Interviewer: The target is the probable chemoreceptor glutamine deamidase CheD from a Dehalococcoidia bacterium: MAATATERALGLGEWAVTGDRDAVLTCLGLGSCVALVLHDPSTSVGGMAHMVLPDSGAGRATDSSPAKFVDLAVPLLVEAMARAGANRSKVQARLVGGASMLEMPGRPNTMQIGERNAIAARAAIAAQKLPIVEEHLGGTKGRTVRLEVGTGRVDVSTAGQRE

The starting antibody Fv has heavy (HC) and light (LC) chains, each numbered sequentially: VH: EVQLVESGGGLVQPKGSLKLSCAASGFTLSQYGMNWVRQAPGKGLEWVARIDGKYDDYATYYADSVKDRFTISRDDSQSMLYLQMNNLKTEDTAMYYCVREQDIYISSGEIRILDYWGQGTLVTVSA VL: DIQMTQSTSSLSASLGDRVTISCRASQDIDKNLNWYQQKPDGTVKVLIYYASDLHSGVPSRFSGSGSGTDYSLTISNLEQEDIATYFCQQTYSDPWTFGGGTKLEIK

Designer: All structures and binding outcomes here are predictions, so experiments might disagree.

Interviewer: HC Gly53, in CDR-H2, has no stable target contact. Does HC Gly53→Lys favour binding or disfavour it?

Designer: Favours it, by prediction, and this mutant becomes the baseline. The lysine only grazes target Arg83, but HC Tyr55 gains contacts with target Glu79 and Ala82 while leaving Gly85. The benefit may therefore be indirect, and comes despite a lost hydrogen bond from the HC Asp103 backbone to target Thr18.

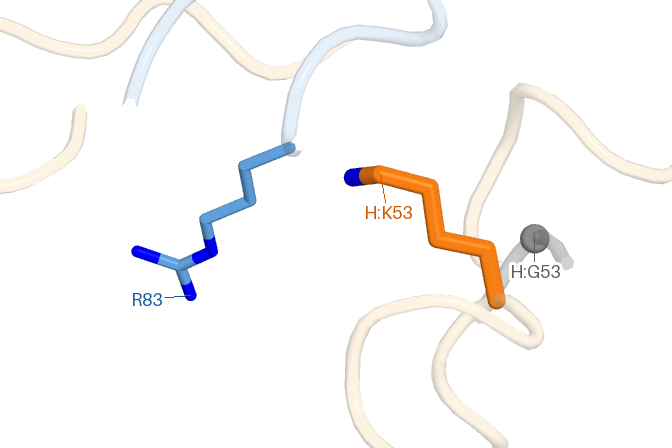
HC Gly53→Lys near target Arg83, with the old residue gray, the new orange and the target blue. These views use one predicted model apiece and draw its polar contacts as dashes; the text counts only contacts that most of the models share.

Interviewer: HC Tyr55 hydrogen-bonds to target Glu79 and rests against Ala82 and Arg83, while HC Ile111 brushes target Arg8. Does the HC Tyr55→Arg + HC Ile111→Ala mutant hold on more tightly?

Designer: Seemingly not; its predicted grip loosens greatly. The arginine still reaches the target helix but loses Glu79, and the salt bridge from HC Asp56 to target Arg83 disappears. Charge repulsion is plausible, though this pair cannot isolate either swap.

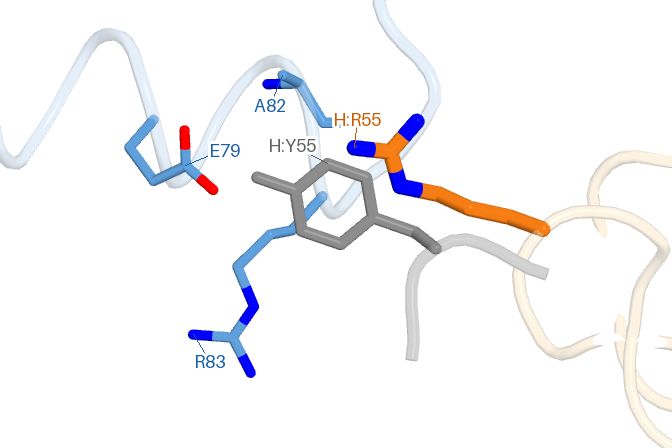
HC Tyr55→Arg with target Glu79, Ala82 and Arg83.

Interviewer: HC Ser107, in CDR-H3, touches target Glu14 and pairs backbones with Trp15. What happens with HC Tyr55→Lys + HC Ser107→Tyr, which also replaces that helix-facing tyrosine?

Designer: Predicted binding deteriorates sharply. No reliable bound arrangement emerges, so I cannot describe new contacts or apportion blame.

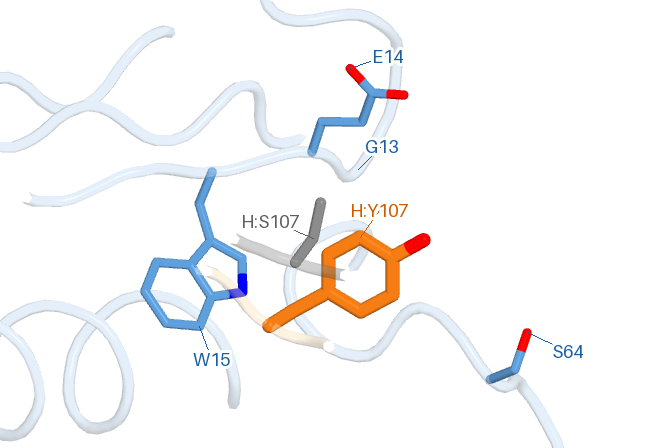
HC Ser107→Tyr with target Gly13, Glu14, Trp15 and Ser64.

Interviewer: HC Glu110 forms a salt bridge with target Arg83, and HC Ile111 skims target Arg8. Does HC Glu110→Lys + HC Ile111→Leu retain, exceed or fall short of the baseline's binding?

Designer: It is predicted to fall short. Leucine keeps the faint contact, but lysine loses the bridge. Charge reversal seems the likelier cause, although the swaps come together.

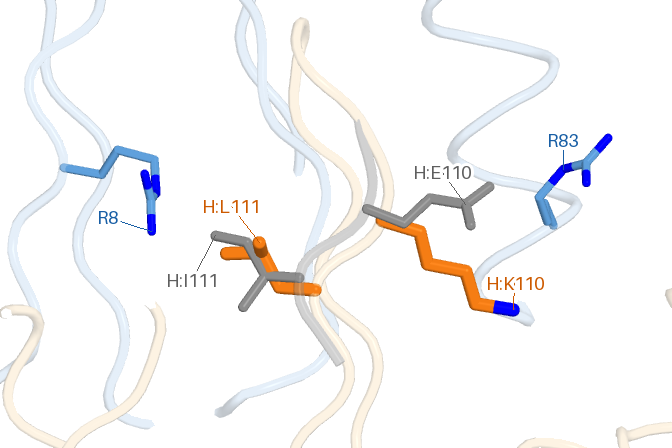
HC Glu110→Lys + HC Ile111→Leu with target Arg8 and Arg83.

Interviewer: HC Ile113, in CDR-H3, makes no lasting target contact. Is HC Ile113→Trp likely to gain or lose affinity?

Designer: A gain is predicted, and the swap joins the baseline. Tryptophan lies against target Asp20, suggesting that its larger ring spans a gap isoleucine cannot. HC Lys53 now hydrogen-bonds to the target Arg83 backbone, and the bond to target Thr18 returns, though HC Ser107 loses some packing.

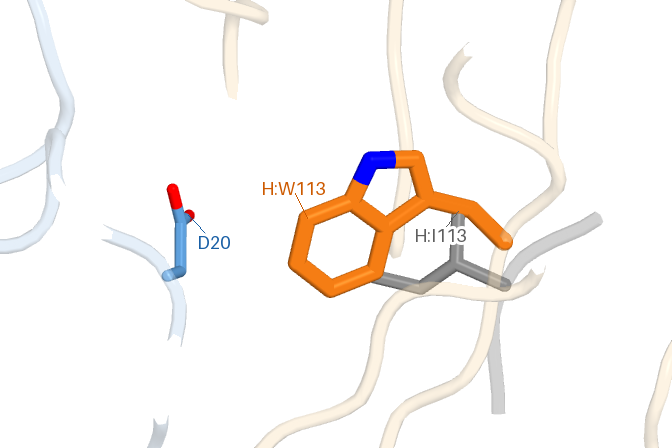
HC Ile113→Trp with target Asp20.

Interviewer: HC Asp52, in CDR-H2, also lacks a steady partner on the target. Does HC Asp52→Arg favour binding or disfavour it?

Designer: Neither, the prediction suggests, so aspartate stays. Arginine finds no partner either, which may explain why reversing this charge matters little.

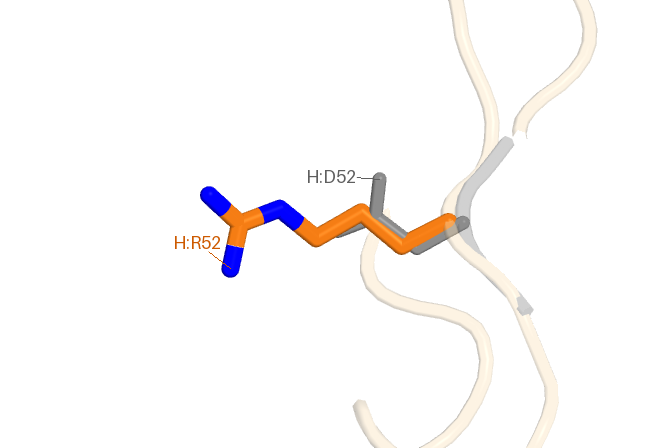
HC Asp52→Arg, with no target residue near enough to show.

Interviewer: LC Leu54, in CDR-L2, hydrogen-bonds through its backbone to target Thr6. Does the LC Leu54→Asn mutant hold on more tightly?

Designer: Seemingly not; its modelled grip stays similar, and leucine remains. Asparagine makes the same bond, presumably because a backbone contact depends little on the side chain.

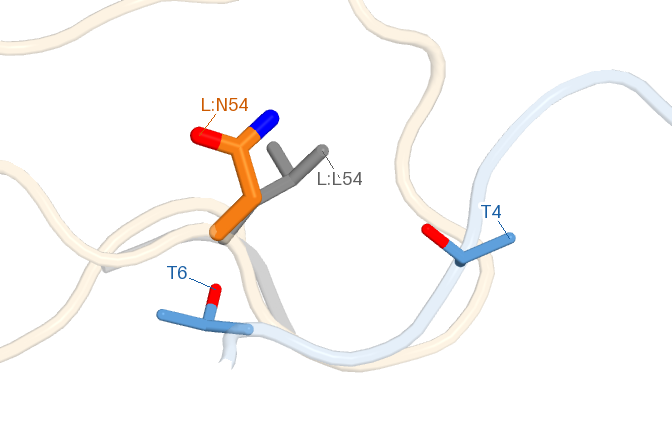
LC Leu54→Asn with target Thr4 and Thr6.

Interviewer: HC Tyr105 nestles against target Trp15, Arg83 and Ala84 and pairs backbones with Val17. HC Arg112 sits near the like-charged target Arg83. What happens with HC Tyr105→Gly + HC Arg112→Pro?

Designer: Computed binding deteriorates severely. Glycine keeps the backbone bond, but the ring's packing across strand and helix vanishes. That loss, or distortion of CDR-H3 by flexible glycine and rigid proline, probably outweighs any relief from repulsion.

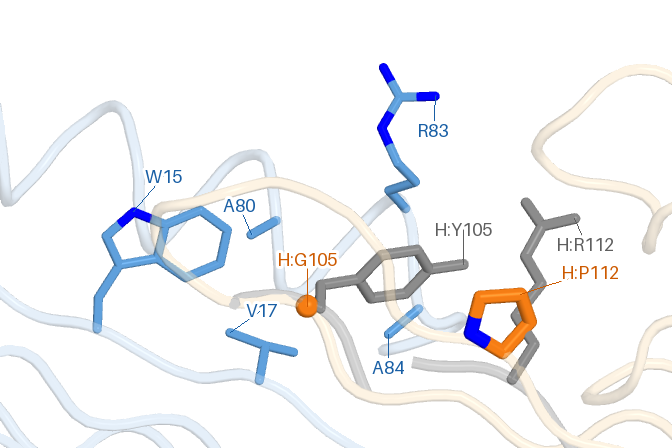
HC Tyr105→Gly + HC Arg112→Pro with target Trp15, Val17, Ala80, Arg83 and Ala84.

Interviewer: HC Ile106 leans on target Ala16. Does HC Ile106→Val retain, exceed or fall short of the baseline's binding?

Designer: Retains it, as modelled, and the baseline is unchanged. Valine still meets that alanine, so isoleucine's extra carbon appears dispensable.

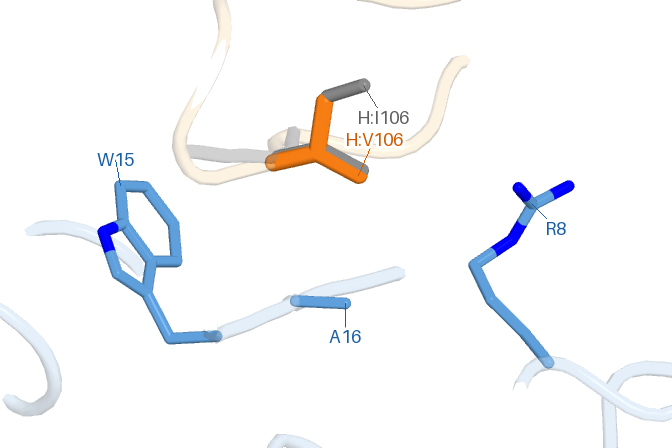
HC Ile106→Val with target Arg8, Trp15 and Ala16.

Interviewer: HC Tyr55 still engages target Glu79, Ala82 and Arg83. Is HC Tyr55→Arg alone likely to gain or lose affinity?

Designer: It is expected to lose a great deal. Arginine keeps the packing and bonds to the target Ala82 backbone, but the Glu79 bond goes, as do hydrogen bonds from HC Lys53 and LC Ser56. A neutral ring probably suits the space beside target Arg83 better than a flexible cation, consistent with both earlier mutants here.

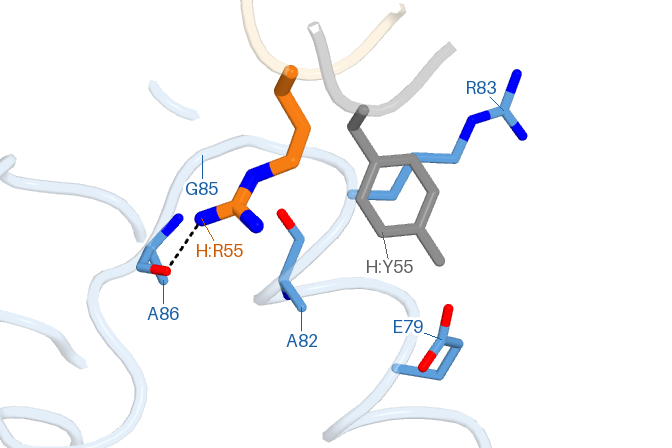
HC Tyr55→Arg with target Glu79, Ala82, Arg83, Gly85 and Ala86.

Interviewer: LC Ser56 touches and hydrogen-bonds to target Asp22. Does LC Ser56→Phe favour binding or disfavour it?

Designer: Neither, by prediction, so serine stays. Phenylalanine lies against target Ala5 and Asp22, and the added packing may offset the lost hydrogen bond.

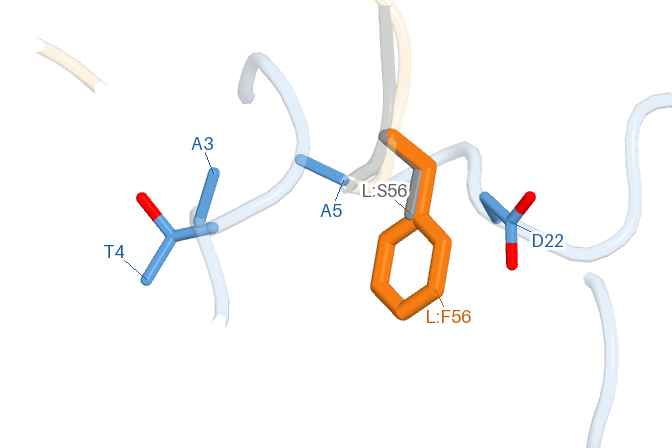
LC Ser56→Phe with target Ala3, Thr4, Ala5 and Asp22.

Interviewer: LC His55 just grazes target Thr4. Does the LC His55→Tyr mutant hold on more tightly?

Designer: Seemingly not; its predicted grip is similar, and the baseline stands. Tyrosine makes no stable contact, suggesting that histidine's light touch contributes little.

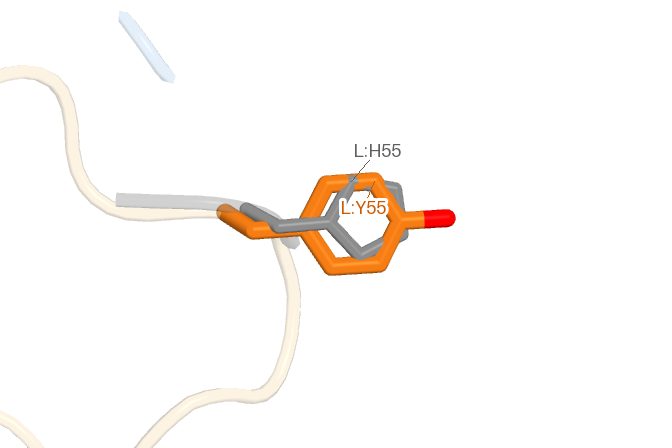
LC His55→Tyr, with no target residue close enough to draw.

Interviewer: HC Tyr32, in CDR-H1, scarcely reaches target Gly19. What happens with HC Tyr32→Asp?

Designer: Binding is predicted to deteriorate steeply. Aspartate has no steady target contact, and HC Lys53 and LC Ser56 lose hydrogen bonds. Tyrosine's faint contact cannot explain so large a drop. Perhaps the ring supports neighbouring loops, or target Asp20 repels the new charge.

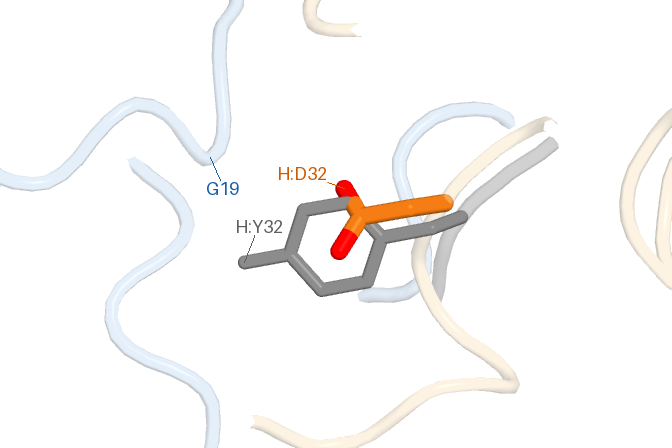
HC Tyr32→Asp with target Gly19.

Interviewer: The HC Asp103 backbone bonds to target Thr18, and LC His55 brushes target Thr4. Does HC Asp103→Val + LC His55→Arg retain, exceed or fall short of the baseline's binding?

Designer: Exceeds it, by prediction, and both swaps are kept. Valine preserves the backbone bond, while arginine forms salt bridges with target Asp20 and Asp22, although LC Ser56 loses its bond to the latter. Adding a positive charge and removing a negative one plausibly suits this acidic patch, but neither swap can be credited alone.

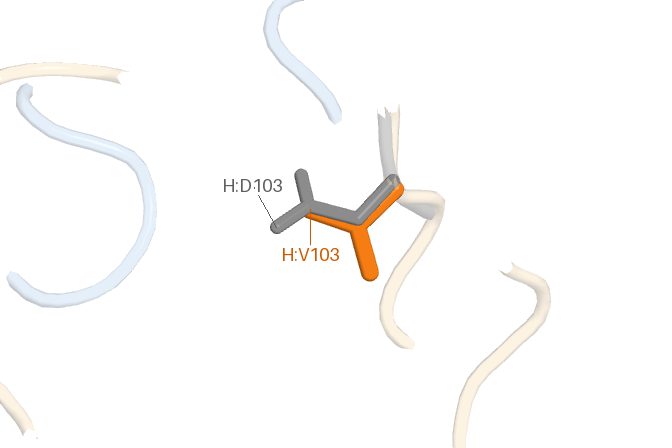
HC Asp103→Val, with no target residue within drawing range.

Interviewer: Which design comes out best overall?

Designer: The one carrying HC Gly53→Lys + HC Asp103→Val + HC Ile113→Trp + LC His55→Arg. Its interface is confidently modelled, and its predicted binding is far better than at the start: VH: EVQLVESGGGLVQPKGSLKLSCAASGFTLSQYGMNWVRQAPGKGLEWVARIDKKYDDYATYYADSVKDRFTISRDDSQSMLYLQMNNLKTEDTAMYYCVREQVIYISSGEIRWLDYWGQGTLVTVSA VL: DIQMTQSTSSLSASLGDRVTISCRASQDIDKNLNWYQQKPDGTVKVLIYYASDLRSGVPSRFSGSGSGTDYSLTISNLEQEDIATYFCQQTYSDPWTFGGGTKLEIK

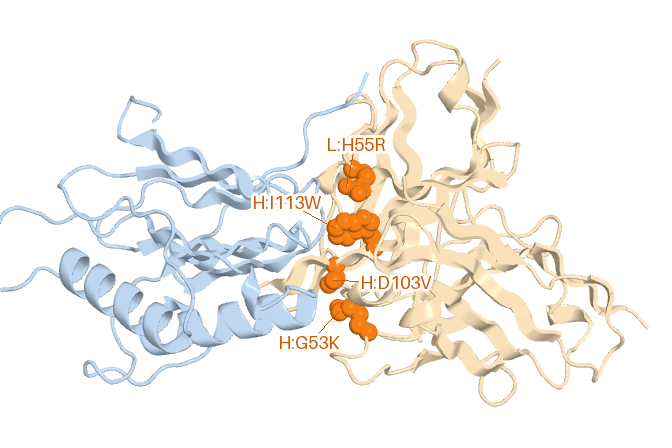
The final complex, with the target pale blue, the binder pale orange and the changed side chains as orange spheres.

Interviewer: What does this target want from a binder?

Designer: The predictions favour a CDR-H3 whose backbone bonds along the target strand from Trp15 to Thr18, with an aromatic ring at HC 105 and isoleucine or valine at HC 106. At the target helix, they favour HC Tyr55 reaching Glu79, acidic HC Asp56 and HC Glu110 pairing with Arg83, and HC Lys53 bonding to that arginine's backbone. Around target Asp20 and Asp22, they favour a large ring at HC 113, and arginine at LC 55 together with valine at HC 103.

HC 52, LC 54 and LC 56 tolerate the swaps tried. The predictions argue against a positive charge at HC 55 or aspartate at HC 32 and, less certainly because the swaps are paired, against lysine at HC 110, tyrosine at HC 107, or glycine at HC 105 with proline at HC 112.